Biochemist: The target is a Rap1a immunity protein domain-containing protein from Hyphomicrobiales: MTRARKLKISSILAGSLVFAIDSTAFADQQFDADKVMKEMDEVQRYTYLAGVIEGLAVARYMKDGKQSAGMNCIYDWFYDDKSTVDTIYAAFRKYGTYPPGSVVDVLAKQKCGE

The starting nanobody, numbered sequentially, is: QVQLVEYGGGSVQAGGYLRLSCVASGSTLGINRMGWYRQAPGKERELVASISLSGNTKYADSVKGRFTISRDNAKNTVYLQMNSLKPEDTAVYYCAARLKGRPEYGYWGQGTQVTVSS

In silico complex, binder last:
Amino acid sequence: MTRARKLKISSILAGSLVFAIDSTAFADQQFDADKVMKEMDEVQRYTYLAGVIEGLAVARYMKDGKQSAGMNCIYDWFYDDKSTVDTIYAAFRKYGTYPPGSVVDVLAKQKCGE
Amino acid sequence: QVQLVEYGGGSVQAGGYLRLSCVASGSTLGINRMGWYRQAPGKERELVASISLSGNTKYADSVKGRFTISRDNAKNTVYLQMNSLKPEDTAVYYCAARLKGRPEYGYWGQGTQVTVSS
């Protein structure tokens, strides 16, 4: 047991075991697609997705040897196709225990290839 | 802060051709779709052609087969090749840009006159 956990556990009778569990619970608690759907409002969800999309698009650009075709396909898929957000939300509901970035990555690859 | 500048307008006889270009400057990384609209006197402004980042195009029915839109992303430039021009193509042609995440075109050029004489 580390010194940090020992300090948290030494307050057990005042609830420090809960805080030590909270430290490991944050590490064990998956930020997943279900949290995006249940804990974010519409503006927060869209902003979160836009950030995921920007990261995936840049990663694709770098993977493609700095060629923009795949990156631009991902941008068009998200920003130019009005149905995409609803498609992602349906996938988040179906795959709620998965990391949301992984769900979006699969969908983007289905649209824009690898 | 996007600025759009049109080039290539002018007068031509029916059956002729023109090539318009539109150069975008400023915060251009946010642009999602660019295109051309036109407005003739007494008429509503109408879409002529638009093109997405990956090259997906849309055309008005009245110009399909005669006009071709293309995009050079490295130069932030969109081109409209106008072939087989007709007097009804006479209008002010406007370049427009739509930003990522926005439903409407938010940036417009000053317009360039295209006149097709019979």
């Amino acid at each position: 047991m580390t010194r940090a956990r020992k300090l948290k556990i030494s307050s057990i009778l005042a609830g420090s075991l809960v805080f030590a569990i909270d430290s490991t619970a944050f590490a064990d608690q998956q930020f997943d697609a279900d949290k995006v759907m249940k804990e974010m409002d519409e503006v927060q969800r869209y902003t979160y997705l836009a950030g995921v999309i920007e990261g995936l698009a840049v990663a694709r650009y770098m993977k493609d040897g700095k060629q923009s075709a795949g990156m631009n396909c991902i941008y068009d898929w998200f920003y130019d196709d009005k149905s995409t957000v609803d498609t992602i939300y349906a996938a988040f509901r179906k795959y709620g225990t998965y990391p949301p970035g992984s769900v979006v990555d699969v969908l983007a690859k289905q649209k824009c290839g690898e | 802060q996007v600025q759009l500048v049109e080039y290539g307008g002018g007068s031509v006889q029916a059956g002729g051709y023109l090539r318009l270009s539109c150069v975008a400057s400023g915060s251009t990384l946010g642009i999602n779709r660019m295109g051309w609209y036109r407005q003739a006197p007494g008429k509503e402004r109408e879409l002529v052609a638009s093109i997405s980042l990956s090259g997906n195009t849309k055309y008005a029915d009245s110009v399909k087969g005669r006009f071709t839109i293309s995009r050079d992303n490295a130069k932030n430039t969109v081109y409209l090749q106008m072939n087989s021009l007709k007097p009804e193509d006479t209008a002010v042609y406007y370049c427009a840009a739509r930003l990522k995440g926005r439903p409407e075109y938010g940036y417009w050029g000053q317009g360039t006159q295209v006149t097709v004489s019979s």

Structural biologist: All structures and binding effects here are computational predictions, not measurements.

Biochemist: The first trial is Gly101→Phe in the binder's CDR3, where glycine grazes target Tyr46 and Tyr79. True or false: the variant and its parent sequence bind about equally?

Structural biologist: False; predicted binding is far worse, with no reliable pose. The ring may be too bulky here. We keep glycine.

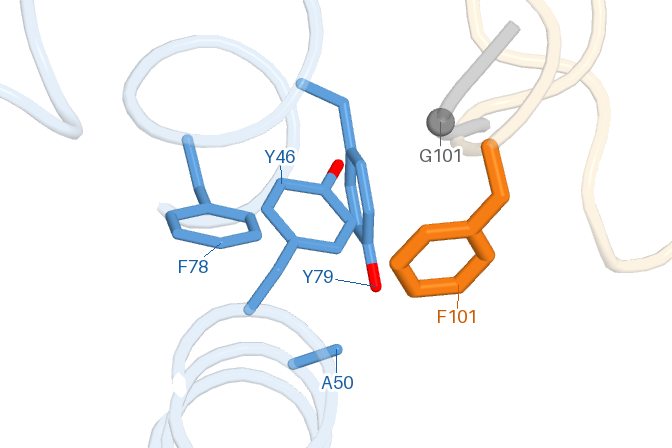
Gly101→Phe on the parent's pose near Tyr46 and Tyr79, with the old side chain gray, the new orange and target residues blue. These views use one predicted model apiece and draw its polar contacts as dashes; some don't hold up in repeat predictions, and the text doesn't count them.

Biochemist: How does Asn32→Leu compare with the parent? This CDR1 asparagine rests against target Tyr79.

Structural biologist: It probably outperforms it, and becomes the parent sequence. Leucine keeps that contact, and a hydrophobic side chain plausibly suits the aromatic ring better. Binder Lys100 also gains a salt bridge to target Glu54.

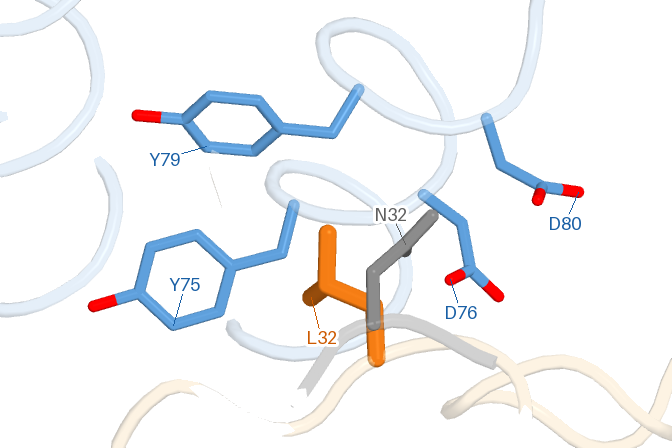
Asn32→Leu beside target Tyr79 and Asp80.

Biochemist: Suppose we introduce Gly55→Asn in CDR2, where glycine just brushes target Asp76. What happens?

Structural biologist: Probably little change, so glycine stays. Asparagine finds no lasting contact, suggesting a peripheral position. Elsewhere, binder Leu32 picks up target Asp80, and Lys100 loses its salt bridge.

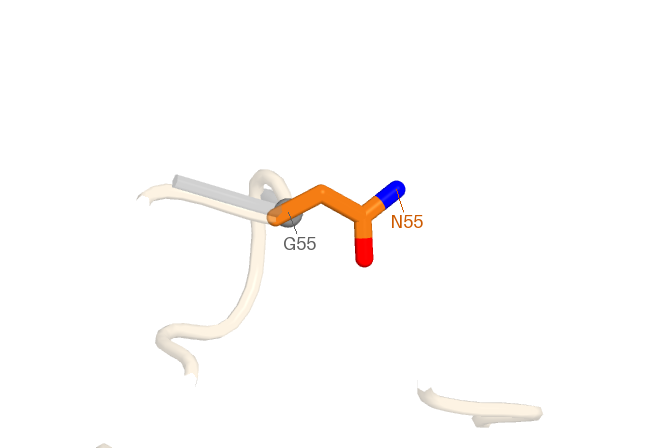
Gly55→Asn, with no target residue close enough to draw.

Biochemist: Ser52 in CDR2 hydrogen-bonds to target Asp76. Is Ser52→Asn harmful or helpful?

Structural biologist: Helpful, the predictions say, and it joins Leu32 in the parent. Asparagine lies against Asp76 and hydrogen-bonds to target Asp80, so its slightly longer reach seems to engage both aspartates. Binder Leu53 gains packing on Asp76, though the Lys100 salt bridge goes.

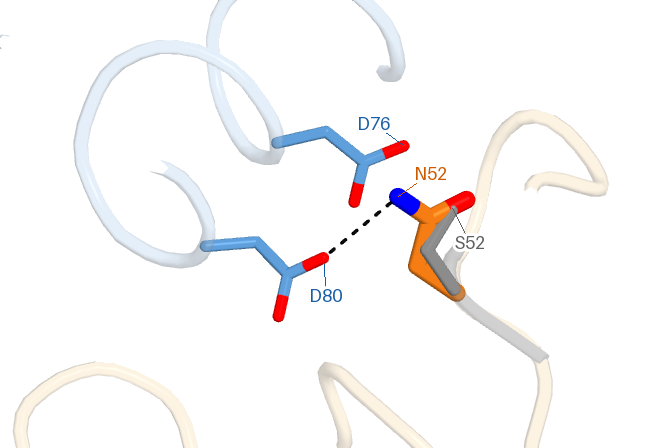
Ser52→Asn with target Asp76 and Asp80.

Biochemist: Arg33 in CDR1 forms a salt bridge with target Asp80. True or false: Arg33→His leaves binding about the same?

Structural biologist: False; it is predicted to be far worse. Histidine touches and hydrogen-bonds to Asp80, but the salt bridge is gone, as is another from binder Arg98 to Asp80. A shorter, mostly neutral side chain seems a poor partner for this carboxylate.

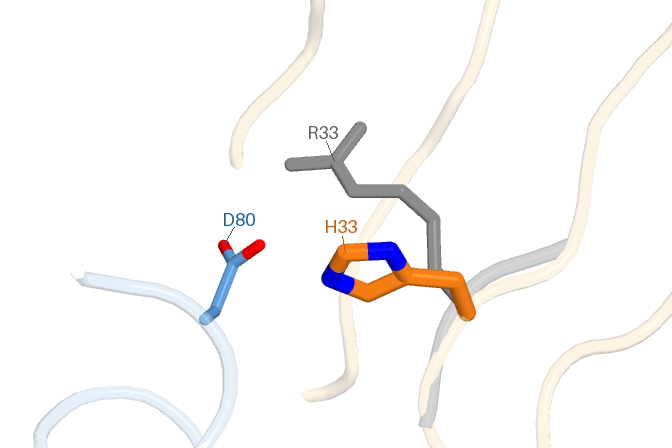
Arg33→His facing target Asp80.

Biochemist: Lys100 in CDR3 lies against target Tyr75 and Tyr79. How would you rate Lys100→Pro?

Structural biologist: It probably underperforms the parent. Proline keeps only Tyr79, presumably being too short to span both rings. Binder Arg33 gains packing on Asp80, but the Arg98 salt bridge and Leu53's contact with Asp76 disappear.

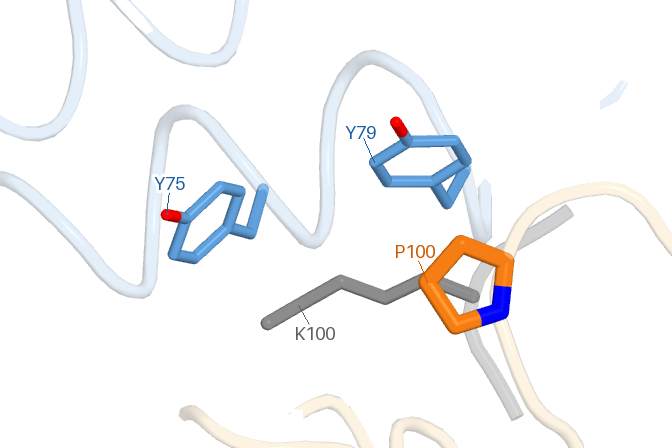
Lys100→Pro beside target Tyr75 and Tyr79.

Biochemist: Leu32 now touches target Tyr79 and Asp80. What would Leu32→Tyr do?

Structural biologist: Binding would probably weaken. Tyrosine adds packing on target Tyr75 and hydrogen bonds to Asp76 and Asp80, but CDR2 rearranges. It gains some contacts, while Leu53 leaves target Asn72 and Tyr75, and Asn52 trades packing on Asp76 for a hydrogen bond. The larger ring may displace Leu53 from a more valuable position.

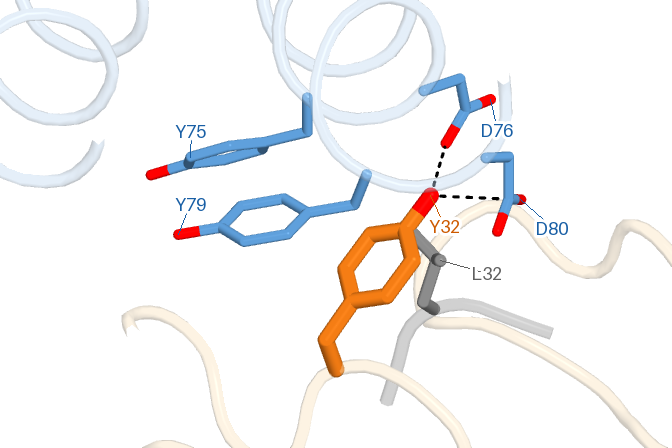
Leu32→Tyr among target Tyr75, Asp76, Tyr79 and Asp80.

Biochemist: Does Lys100→Gly, at the lysine spanning target Tyr75 and Tyr79, help or harm?

Structural biologist: It harms predicted binding greatly. Glycine hardly reaches Tyr79, and Leu53 loses its packing on Asp76. Lysine's hydrocarbon stretch probably provides useful cover for the two rings.

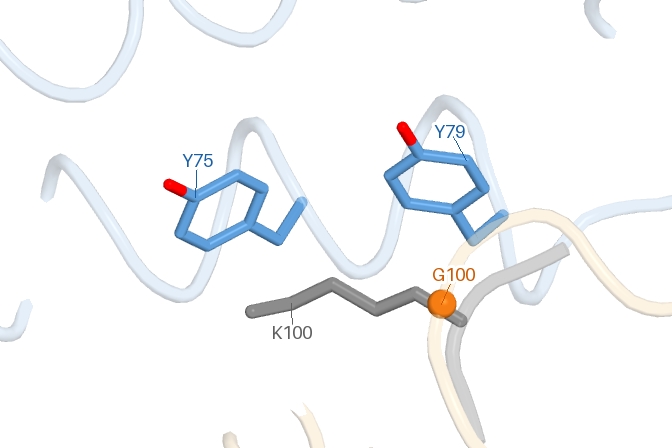
Lys100→Gly with target Tyr75 and Tyr79.

Biochemist: Asn52 touches target Asp76 and hydrogen-bonds to Asp80. True or false: Asn52→Lys binds about as well?

Structural biologist: False; the prediction is far worse, without a trustworthy pose. A positive charge looks attractive beside two aspartates, but lysine may simply be too long.

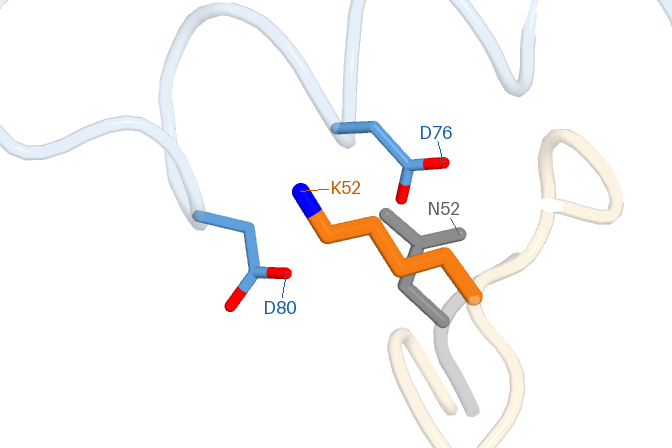
Asn52→Lys near target Asp76 and Asp80.

Biochemist: Leu53 in CDR2 packs against target Asn72, Tyr75 and Asp76, and its backbone hydrogen-bonds to Asp76. How does Leu53→Pro fare?

Structural biologist: It probably falls far below the parent, and no convincing complex emerges. Proline lacks the backbone NH that would donate that bond, and offers less side chain for packing; either could matter.

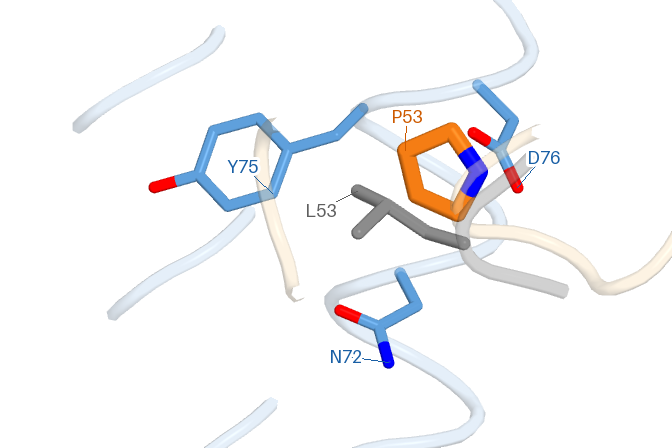
Leu53→Pro on the parent's pose, by target Asn72, Tyr75 and Asp76.

Biochemist: Suppose Asn52→Tyr replaces the amide that contacts target Asp76 and Asp80?

Structural biologist: Binding would likely weaken sharply, and the pose becomes uncertain. Tyrosine can donate a hydrogen bond, but as with lysine, space seems to be the limit.

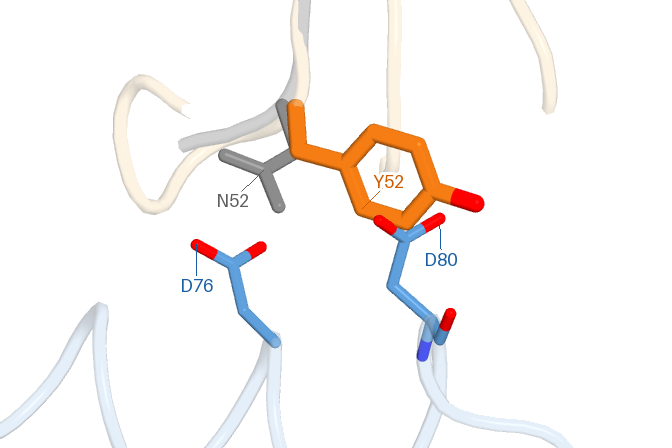
Asn52→Tyr on the parent's pose, by target Asp76 and Asp80.

Biochemist: Is Leu53→Phe helpful or harmful, given leucine's contacts with target Asn72, Tyr75 and Asp76?

Structural biologist: Very harmful, by prediction. Phenylalanine retains only Asn72 and loses the backbone hydrogen bond. Binder Leu32 reaches Tyr75 and Lys100 regains target Glu54, without compensating. The site seems to need leucine's shape as well as its hydrophobicity.

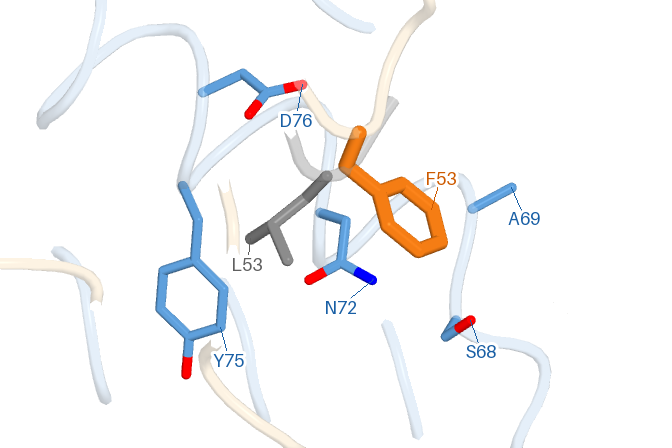
Leu53→Phe near target Asn72, Tyr75 and Asp76.

Biochemist: True or false: Lys100→Met, at the residue covering target Tyr75 and Tyr79, binds about like the parent?

Structural biologist: False; it is expected to bind worse. Methionine touches both tyrosines, so the contacts don't explain the drop. Lysine's charge may help near target Glu54, even though this parent shows no salt bridge there.

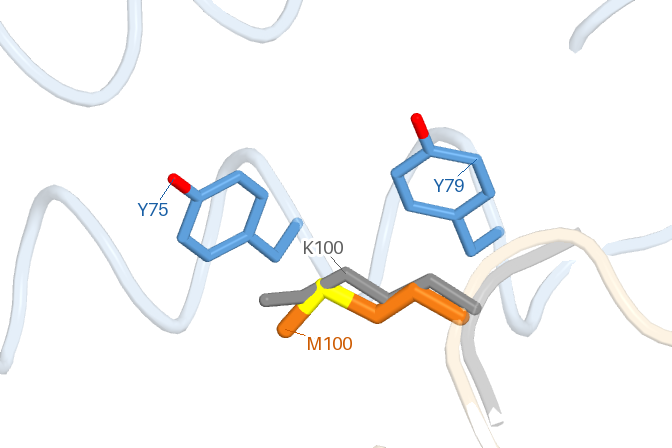
Lys100→Met against target Tyr75 and Tyr79.

Biochemist: Binder Ser54 in CDR2 hydrogen-bonds to target Asp76 through both backbone and side chain. How does Ser54→Tyr compare?

Structural biologist: It probably does far worse, with no dependable pose. Serine's small size likely lets both donors approach the carboxylate, whereas tyrosine would crowd the target's helix.

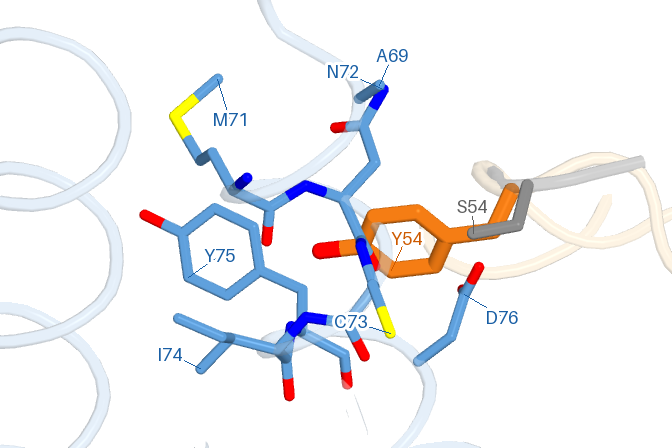
Ser54→Tyr on the parent's pose, by target Asn72, Cys73 and Asp76.

Biochemist: What if Lys100→Trp replaces the chain lying along target Tyr75 and Tyr79?

Structural biologist: Binding would probably drop steeply; the complex cannot be placed reliably. Taking all four replacements together, this position seems to favor a long, slender, positive side chain.

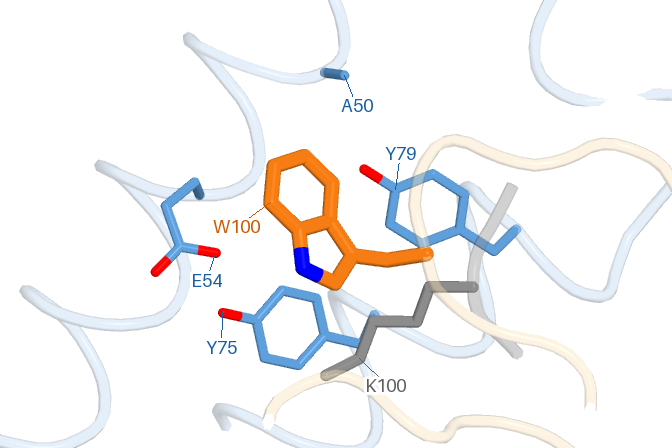
Lys100→Trp near target Glu54, Tyr75 and Tyr79.

Biochemist: Harmful or helpful: Asn52→Glu, at the residue bridging target Asp76 and Asp80?

Structural biologist: Strongly harmful in the prediction, with no credible pose. Glutamate is longer, cannot ordinarily donate a hydrogen bond, and would likely repel both aspartates.

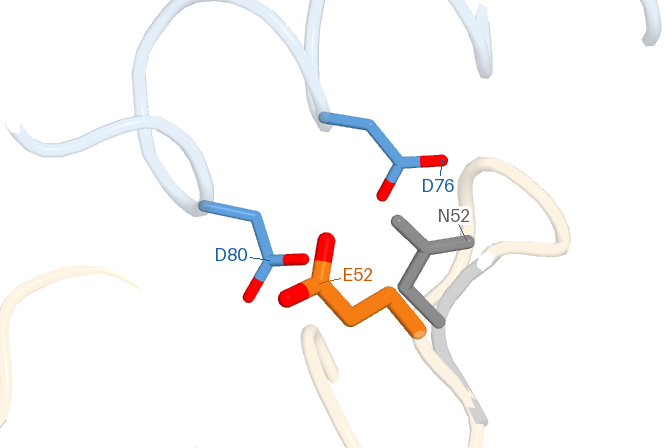
Asn52→Glu on the parent's pose, by target Asp76 and Asp80.

Biochemist: Gly101 only skims target Tyr46 and Tyr79. True or false: Gly101→Pro binds about equally?

Structural biologist: False; predicted binding is far better, and this becomes the parent. Proline's backbone hydrogen-bonds to Tyr46, and Lys100 regains its salt bridge to target Glu54, although Arg98 loses its bridge to Asp80. Proline may stiffen CDR3 in a favorable shape without phenylalanine's bulk.

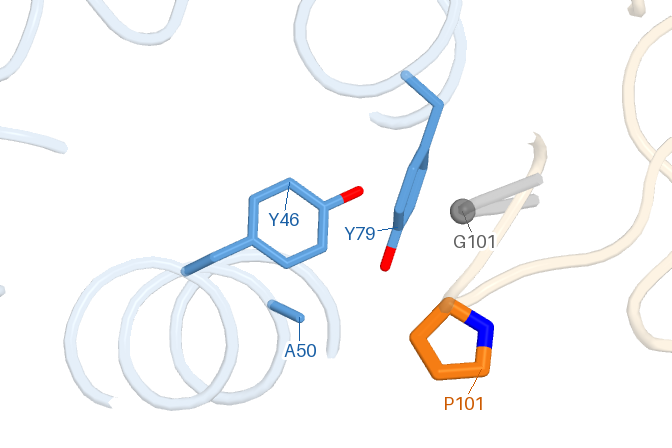
Gly101→Pro near target Tyr46, Ala50 and Tyr79.

Biochemist: In this parent, Asn52 touches both target aspartates, 76 and 80, and hydrogen-bonds to the latter. How does Asn52→Ser compare?

Structural biologist: It probably underperforms, so asparagine stays. Serine hydrogen-bonds to Asp76 but misses Asp80. Binder Ser54 gains a bond to the backbone of target Asn72, while Leu53 loses its packing on Asp76. Asparagine's reach thus seems useful with or without Pro101.

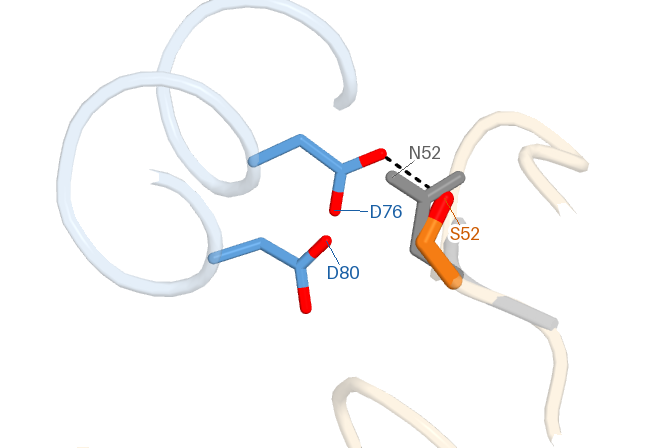
Asn52→Ser with target Asp76 and Asp80.

Biochemist: Which design comes out best?

Structural biologist: The one carrying Asn32→Leu + Ser52→Asn + Gly101→Pro, with a confidently modelled interface and far better predicted binding than the start: QVQLVEYGGGSVQAGGYLRLSCVASGSTLGILRMGWYRQAPGKERELVASINLSGNTKYADSVKGRFTISRDNAKNTVYLQMNSLKPEDTAVYYCAARLKPRPEYGYWGQGTQVTVSS

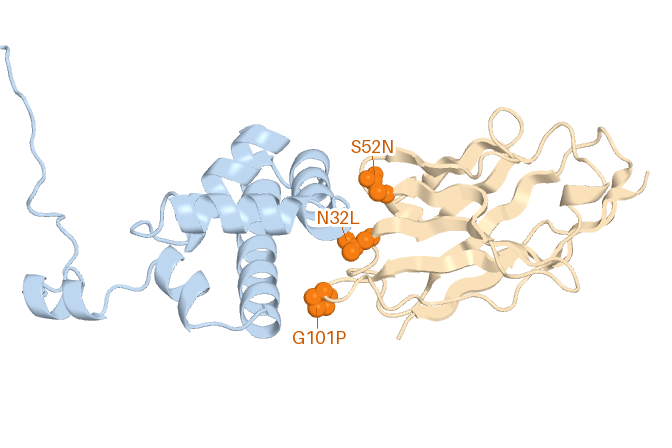
The final complex, with the target pale blue, the binder pale orange and the changed side chains as orange spheres.

Biochemist: So what does this target want from a binder?

Structural biologist: The predictions favor compact hydrogen-bond donors and a positive charge for its helical aspartates: binder Asn52 between Asp76 and Asp80, Ser54 and the Leu53 backbone on Asp76, and Arg33 paired with Asp80. For its tyrosines they favor aliphatic packing: Leu32 and Pro103 on Tyr79, Leu53 on Tyr75, and Lys100 across both, with its charge reaching target Glu54. Pro101 adds a backbone bond to Tyr46.

They disfavor aromatic rings at binder positions 32, 52, 53, 54, 100 and 101, long side chains of either charge at 52, proline at 53, and giving up the charge at 33 or 100. Close fit appears to matter more than added contacts.